The surface this binder covered on its target, subunit IIB of a PTS sugar transporter from Bacillaceae, was a patch of helices and adjoining loops. Methionines, isoleucines and a proline gave it an oily character, mixed with glutamines and positively charged side chains.

Target sequence: MKILLCCAAGMSTSIIVKKMQASAESQGKQYMIKAVDQGKAEDDIKDCDVVLLGPQIRFSLPRFQELGKQYNVPVEVINQMHYGMCNGEAILQHAESMVSKA

The starting design was an 85-residue minibinder: SNIAYDFYYRLQKVKNNSGMSAKEIIREMEKLAKEYLKIGEEEAKEYSDDPKIVKEIEEEVKFQVGFNYEFAREEIKQRELAKNQ

Modelled complex:
């Protein structure tokens, strides 16, 4: 499974990716998890299974969902408490639930 | 961690204080963030003597405090913009 996180570029998202990767590895799952700046997401969205938006860009959801429709990729916003508490397990479960509904 | 949850709840109290101006709220939230960064540093050192483990805990707390402060500050900015429509 390929998971794309769209957030502000930079240092703040590496810990979220690290926590999600650790949770996947503990379950024996080999997921690709990548974080990109929202301005660069268009090139990556076509090659991923799900898109999660950081809560800071939640108001961009309709725009990203319209883009996701072109590639049959679901887009949802990460829960603020999960993101702010670095809860990689909960964020990973959220991504998994998006694929199972498709 | 308990530090991040405690910070978050105290931050909501300040953010929702109707007796304070936006400038006063932002100032108090900033003071609270600085307080919790210091608490996190002290607790990390009490937790472990290994500098690598201490640094990892401090980096996690720094992310948690920074994100919650910045998110709350942006919310206050949006409230002020709505008043000036």
């Amino acid at each position: 499974m390929k998971i794309l996180l769209c957030c502000a570029a930079g240092m703040s998202t590496s810990i979220i990716v690290k926590k999600m990767q650790a949770s996947a590895e503990s379950q024996g799952k080999q997921y690709m998890i990548k974080a990109v700046d929202q301005g660069k997401a268009e090139d990556d969205i076509k090659d991923c299974d799900v898109v999660l938006l950081g809560p800071q860009i939640r108001f961009s959801l309709p725009r990203f969902q319209e883009l996701g429709k072109q590639y049959n990729v679901p887009v949802e916003v990460i829960n603020q408490m999960h993101y702010g508490m670095c809860n990689g397990e909960a964020i990973l479960q959220h991504a998994e639930s998006m694929v199972s509904k498709a | 961690s308990n530090i991040a949850y405690d910070f978050y709840y105290r931050l909501q109290k300040v953010k929702n204080n109707s007796g304070m101006s936006a400038k006063e709220i932002i100032r108090e939230m900033e003071k609270l963030a600085k307080e919790y960064l210091k608490i996190g540093e002290e607790e990390a050192k009490e937790y472990s003597d290994d500098p690598k483990i201490v640094k990892e805990i401090e980096e996690e707390v720094k992310f948690q405090v920074g994100f919650n402060y910045e998110f709350a500050r942006e919310e206050i900015k949006q409230r002020e913009l709505a008043k000036n429509q």

Every structure and binding effect described here was predicted by computer, not measured.

At the start, the binder's third helix laid Phe63, Phe67 and Phe71 across the patch, while its first helix rested against target Met81 and Met85. Each candidate was made from the best design so far, called the baseline, and compared with it.

## Candidate 1: Lys62Glu and Glu74Asp

Lys62 and Glu74 sat on the binder's third helix, neither in steady contact with the target. With Lys62Glu and Glu74Asp, predicted affinity increased, and the pair entered the baseline. The new residues made no lasting contact either, so the interface offered no direct explanation.

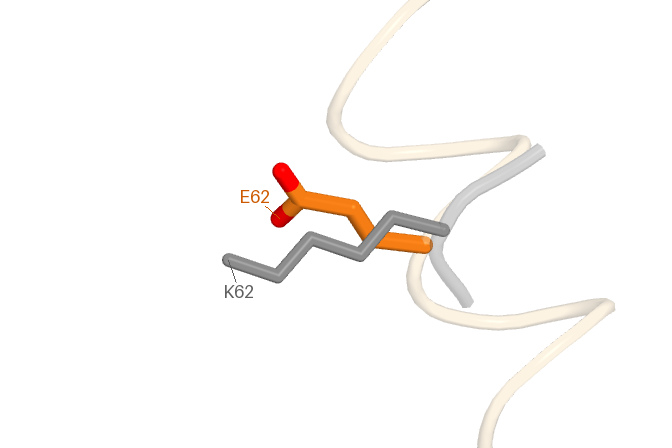
Lys62Glu, with the old side chain gray and the new one orange; target residues, blue in close-ups, were too distant to draw. Throughout, dashed lines are the polar contacts of just the one model drawn; a bond that most other predictions lack is treated as absent in the text.

## Candidate 2: Phe71Trp

Phe71Trp enlarged a third-helix ring that lay against target Pro55, Gln56, Arg58 and Gln80. The candidate scored far below the baseline. It could not be placed reliably on the target, perhaps because tryptophan's fused rings were too broad for this spot.

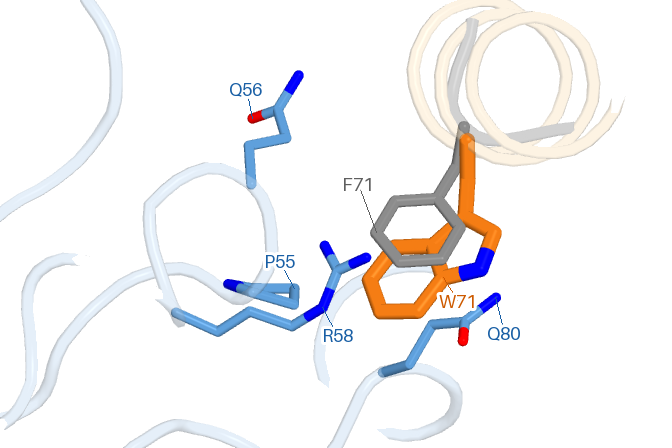
Phe71Trp laid onto the earlier design's pose, with target Pro55, Gln56, Arg58 and Gln80.

## Candidate 3: Gln64Lys

On the third helix, Gln64 touched target Met85 and Cys86 and hydrogen-bonded to the backbone of Met85. Gln64Lys scored above the baseline and was kept. Lysine gave up the hydrogen bond but stayed against both residues. Its long hydrocarbon stem may have suited these sulfur-containing neighbors while leaving the charged tip in water.

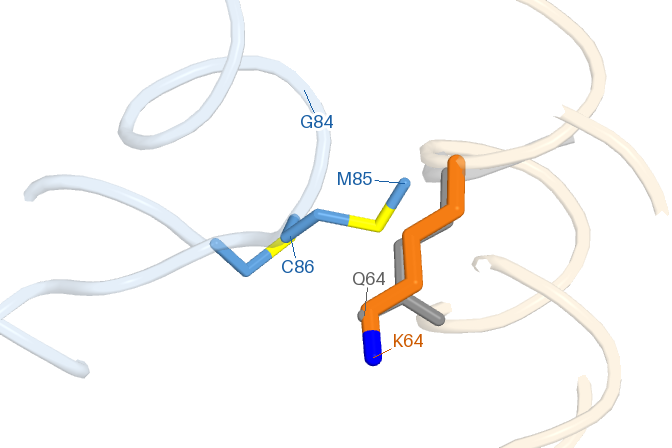
Gln64Lys beside target Gly84, Met85 and Cys86.

## Candidate 4: Tyr8Trp and Phe67Ser

Tyr8Trp changed a first-helix residue resting on target Met81 and Met85, while Phe67Ser removed a ring nestled among target Pro55, Gln56, Gln80, Tyr83 and Gly84. Predicted affinity decreased sharply.

Trp8 still reached both methionines, but Ser67 only grazed the target. Elsewhere, binder Tyr5 lost target Met81, binder Phe71 traded Arg58 for Tyr83, and binder Glu70 gained a hydrogen bond to Gln56. The missing ring was the likelier cause, though the mutations were not separated.

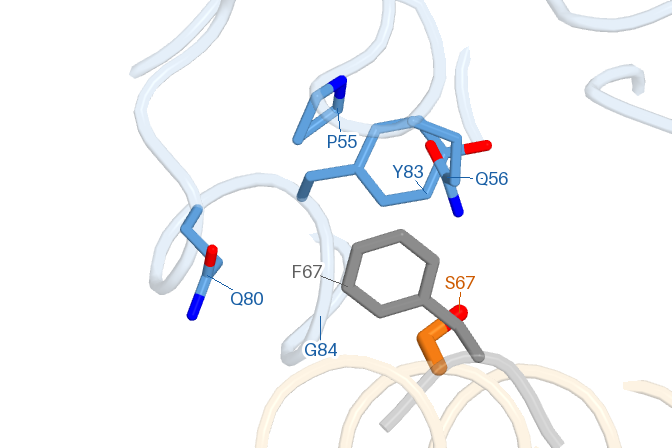
Phe67Ser among target Pro55, Gln56, Gln80, Tyr83 and Gly84.

## Candidate 5: Ala4Gly and Ser18Pro

Ala4Gly took away a first-helix methyl group that leaned on target Met85, and Ser18Pro altered a binder loop residue with no steady target partner. Together they increased predicted affinity, giving a new baseline.

Gly4 only brushed Met85, and Pro18 stayed out of the interface. However, binder Phe67 now reached target Met11, and binder Glu70 hydrogen-bonded to target Gln56. A smaller residue may have let the binder settle differently, or proline may have stiffened the loop.

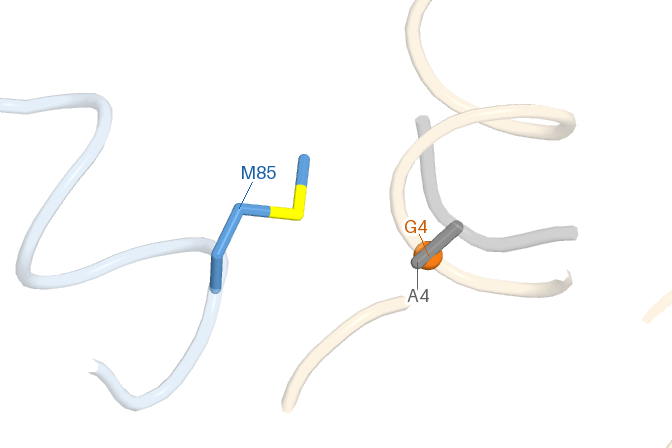
Ala4Gly next to target Met85.

## Candidate 6: Tyr8Phe and Lys64Leu

Tyr8Phe removed the hydroxyl from a ring lying on target Met81 and Met85, and Lys64Leu replaced the lysine beside target Met85 and Cys86. This pair scored far below the baseline, and no dependable binding arrangement emerged. Both mutations stripped away polar groups, hinting that extra oiliness was not enough to suit these methionines.

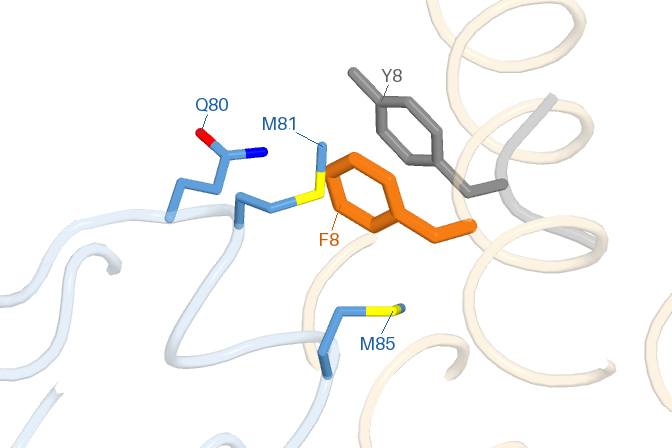
Tyr8Phe with target Gln80, Met81 and Met85.

## Candidate 7: Phe63Leu

Binder Phe63 sat among target Met11, Ile15, Ile16, Tyr83 and Cys86. When Phe63Leu was made on its own, predicted affinity decreased steeply. The binder's position became uncertain, so no new contacts could be assigned. Leucine is hydrophobic too, but it probably could not fill the space of a broad, flat ring.

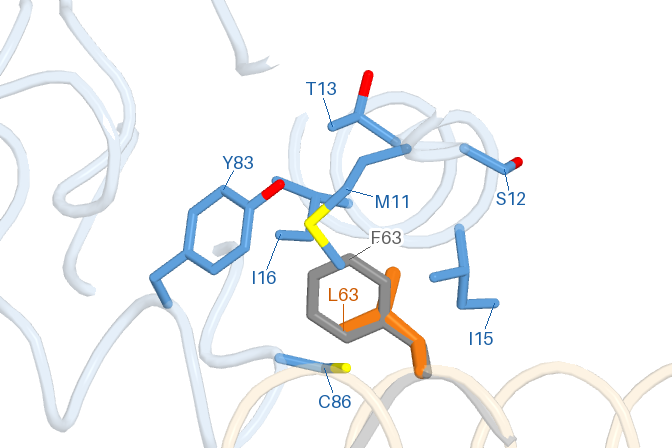
Phe63Leu amid target residues including Met11, Ile15, Ile16, Tyr83 and Cys86.

## Candidate 8: Tyr8Trp and Phe67Tyr

Tyr8Trp, over target Met81 and Met85, was paired this time with Phe67Tyr, which added a hydroxyl to the ring touching target Met11, Pro55, Gln56, Gln80, Tyr83 and Gly84. The result was a large decrease in predicted affinity.

Trp8 held both methionines, whereas Tyr67 lost Met11 and Pro55. The hydroxyl may have fitted poorly near those nonpolar residues, although Trp8, shared with candidate 4, could also have been responsible.

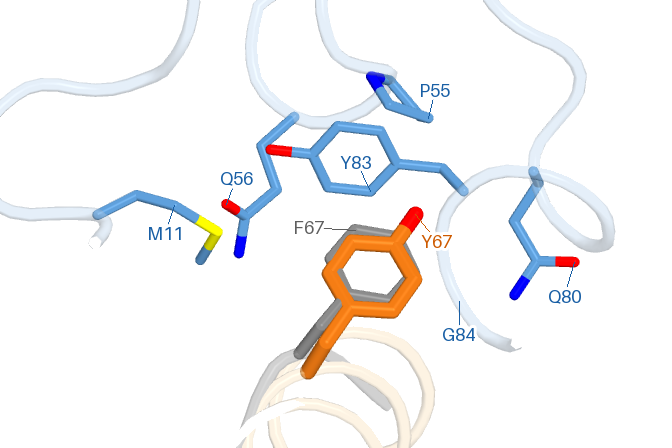
Phe67Tyr with target Met11, Pro55, Gln56, Gln80, Tyr83 and Gly84.

## Candidate 9: Phe63Gln and Phe71Tyr

Phe63Gln replaced the ring in the target's hydrophobic cluster around Ile15 and Ile16, and Phe71Tyr extended the one against target Pro55, Arg58 and Gln80. The candidate scored far below the baseline.

Gln63 hydrogen-bonded to the backbone of target Ser12 but let go of Met11, Ile16 and Tyr83. Tyr71 kept its neighbors, now with a hydrogen bond to Arg58. Binder Glu60 also slipped off Ile15, and binder Glu70 off Gln56. Given the Phe63Leu result, lost packing at position 63 seemed the main cost.

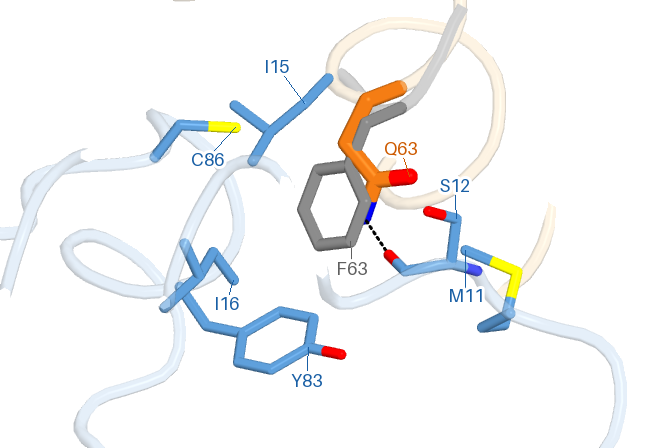
Phe63Gln near target Met11, Ser12, Ile15, Ile16, Tyr83 and Cys86.

## Candidate 10: Lys64Trp and Glu70Asp

Lys64Trp put an aromatic group where lysine had met target Met85 and Cys86, while Glu70Asp shortened the third-helix acid bonded to target Gln56. Predicted affinity decreased greatly, and the modelled complex was too uncertain to interpret. Tryptophan may have crowded the interface, or aspartate may have fallen short of Gln56.

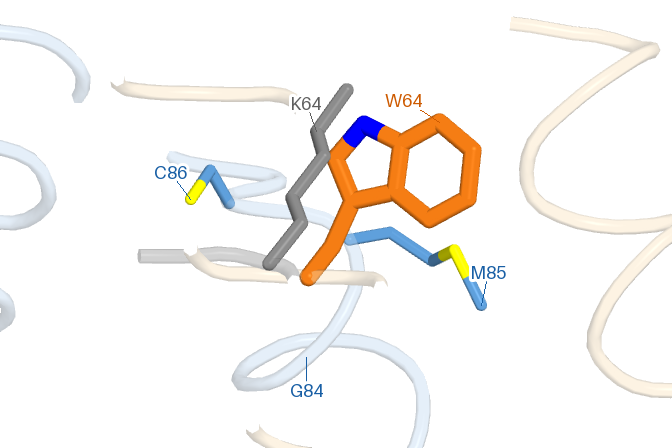
Lys64Trp alongside target Gly84, Met85 and Cys86.

## Candidate 11: Glu60Asp and Glu70Ala

On the third helix, Glu60 lay against target Ile15 and formed a salt bridge with target Lys19, while Glu70 hydrogen-bonded to target Gln56. Carrying Glu60Asp and Glu70Ala, the design scored far below the baseline. No trustworthy placement was found. Alanine's side chain cannot hydrogen-bond and aspartate has less reach than glutamate, so either polar link might have broken.

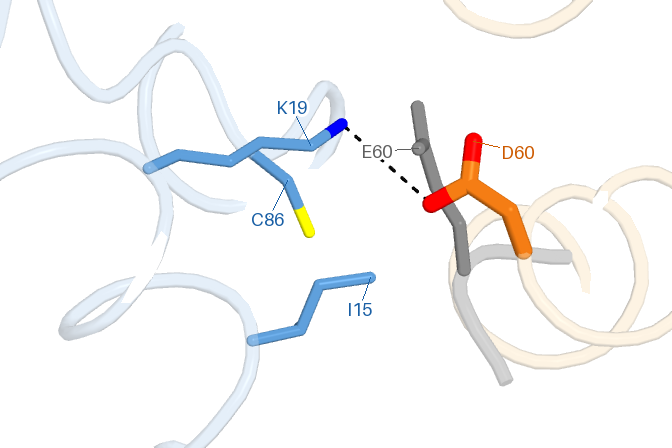
Glu60Asp with target Ile15, Lys19 and Cys86.

## Candidate 12: Gly4Leu and Asn68Trp

Gly4Leu added a side chain where the binder skimmed target Met85. Asn68Trp replaced a third-helix residue that hydrogen-bonded to the backbone of target Gly84. Predicted affinity decreased.

Leu4 still hardly met Met85. Trp68 kept a bond to Gly84 and spread over target Gln80, Met81 and Met85, but binder Phe67 lost Gln80 and binder Glu70 lost Gln56. The added bulk may have bought its contacts by displacing others.

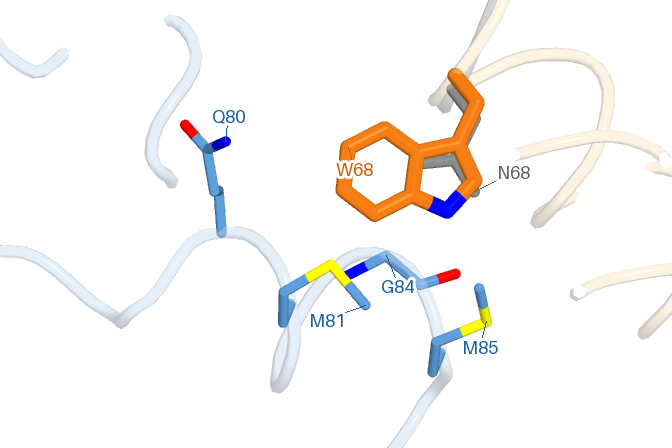
Asn68Trp against target Gln80, Met81, Gly84 and Met85.

## Candidate 13: Tyr5Phe and Asn68Gln

Tyr5Phe trimmed the hydroxyl from a first-helix ring on target Met81 and Met85, and Asn68Gln lengthened the amide bonded to target Gly84. The combination scored far below the baseline.

Phe5 retained both methionines. Gln68 lost the hydrogen bond and only brushed Gly84 and Met85, and binder Phe71 parted from target Arg58. The extra carbon plausibly misaligned the amide, though the missing hydroxyl may also have mattered.

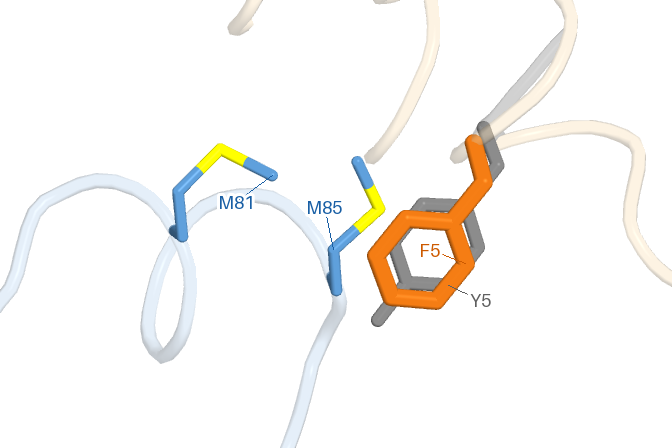
Tyr5Phe beside target Met81 and Met85.

## Candidate 14: Asn68Ser

Asn68Ser, made alone, shortened the binder side chain that reached the backbone of target Gly84. A steep decrease in predicted affinity followed.

Ser68 found no steady partner. Binder Phe63 and Phe67 both lost target Met11, and binder Glu70 lost its bond to Gln56. These wider losses suggested that asparagine helped hold the whole helix in position.

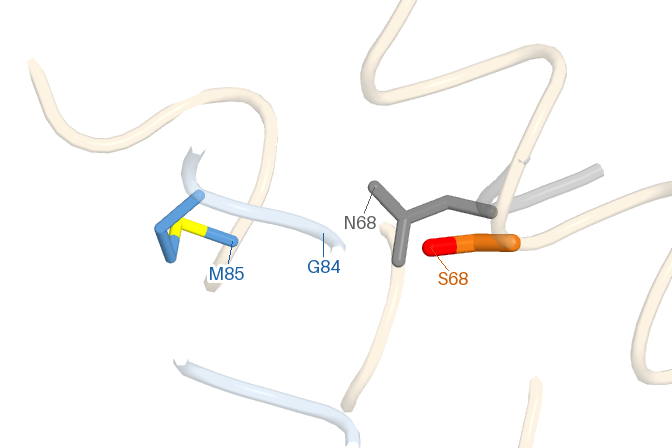
Asn68Ser near target Gly84 and Met85.

## Candidate 15: Lys64Ile and Phe71Leu

Lys64Ile changed the residue against target Met85 and Cys86, and Phe71Leu the one against target Pro55, Arg58 and Gln80. This candidate scored below the baseline.

Ile64 kept only Met85, and Leu71 only Gln80. Binder Glu59 gained a salt bridge to target Lys18 and binder Glu60 reached Cys86, but binder Phe67 lost Met11 and Glu70 lost Gln56. The shorter, branched side chains probably covered too little of the surface.

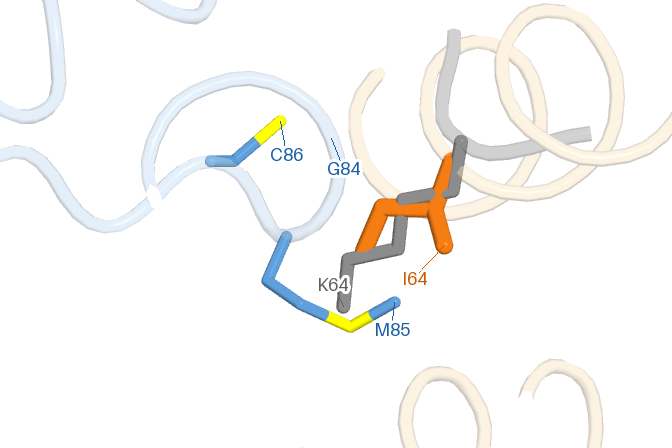
Lys64Ile with target Gly84, Met85 and Cys86.

## Candidate 16: Gly4Phe and Phe67Ser

Gly4Phe added a ring where glycine grazed target Met85, while Phe67Ser removed the one whose target neighbors included Met11, Pro55 and Tyr83. Predicted affinity decreased sharply, and the binder had no well-defined position. As in candidate 4, emptying the central site was a likely cause, though bulk at position 4 could have contributed.

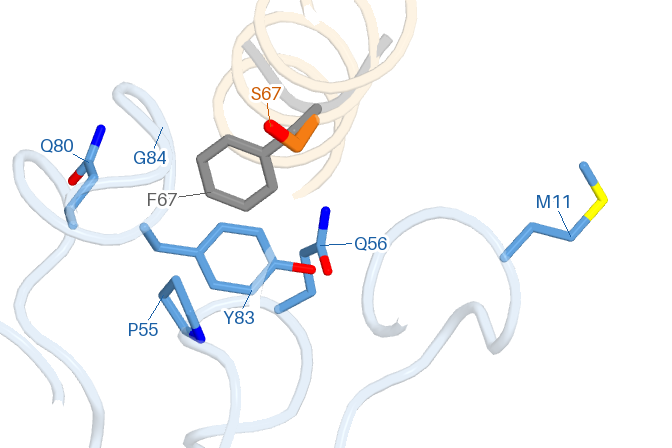
Phe67Ser with target Met11, Pro55, Gln56, Gln80, Tyr83 and Gly84.

## Candidate 17: Asp49Ser and Phe71Tyr

Asp49Ser altered a binder loop residue without a stable target contact, and Phe71Tyr added a hydroxyl to the ring on target Pro55, Arg58 and Gln80. The candidate scored about level with the baseline, which was retained.

Tyr71 kept that packing, reached target Gln56, and hydrogen-bonded to Arg58 and Gln80. Those bonds may only have repaid the cost of pulling polar groups out of water. Tyrosine's apparent tolerance here also pointed to Phe63Gln as the trouble in candidate 9.

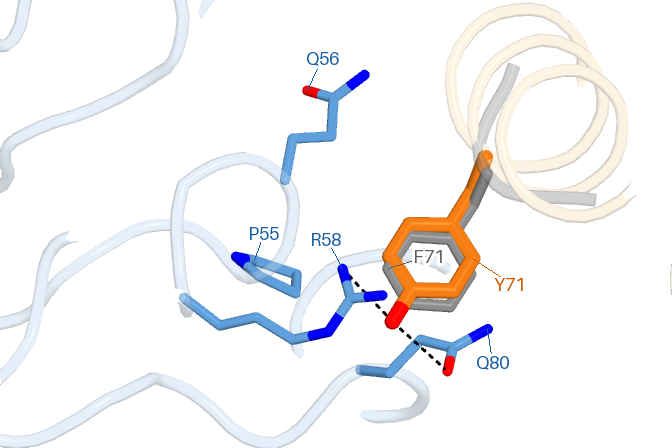
Phe71Tyr among target Pro55, Gln56, Arg58 and Gln80.

## The best design and what the target favored

Candidate 5 was the best design overall. It carried Ala4Gly, Ser18Pro, Lys62Glu, Gln64Lys and Glu74Asp, scored far above the start, and had a confidently predicted interface.

Final sequence: SNIGYDFYYRLQKVKNNPGMSAKEIIREMEKLAKEYLKIGEEEAKEYSDDPKIVKEIEEEVEFKVGFNYEFARDEIKQRELAKNQ

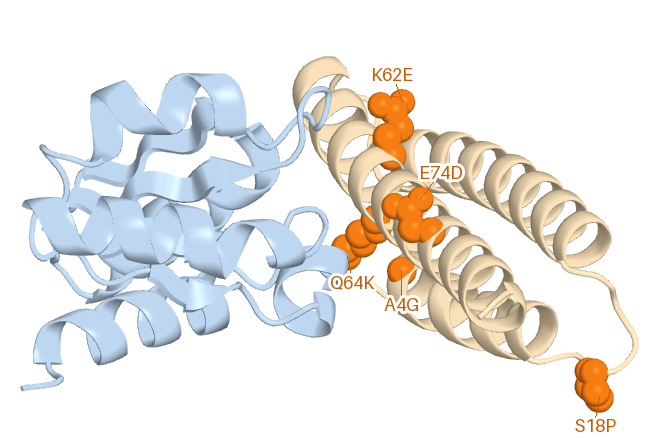
The final complex, with the target pale blue, the binder pale orange and side chains that differ from the start shown as orange spheres.

The predictions favored a row of aromatic rings along the binder's third helix: Phe63 against the target's isoleucines, Phe67 in the center by Pro55 and Tyr83, and phenylalanine or tyrosine at 71 beside Arg58. Size appeared to matter, since leucine at 63 and tryptophan at 71 each sharply decreased predicted affinity. The evidence for Phe67 came only from paired mutations.

Around those rings, the predictions favored polar binder residues of suitable length, most clearly Asn68 for the backbone of target Gly84 and Lys64 along Met85 and Cys86. The best design also linked its Glu56, Glu60 and Glu70 to target Lys18, Lys19 and Gln56, respectively, and covered target Met81 and Met85 with Tyr5 and Tyr8, though none of these was tested alone.

The computed results argued against shrinking the rings or replacing Asn68 and, less firmly, against bulk at binder position 4 or hydrophobic replacements at 64. On this surface, they favored keeping the rings and the backbone hydrogen bond in place over adding contacts at their expense.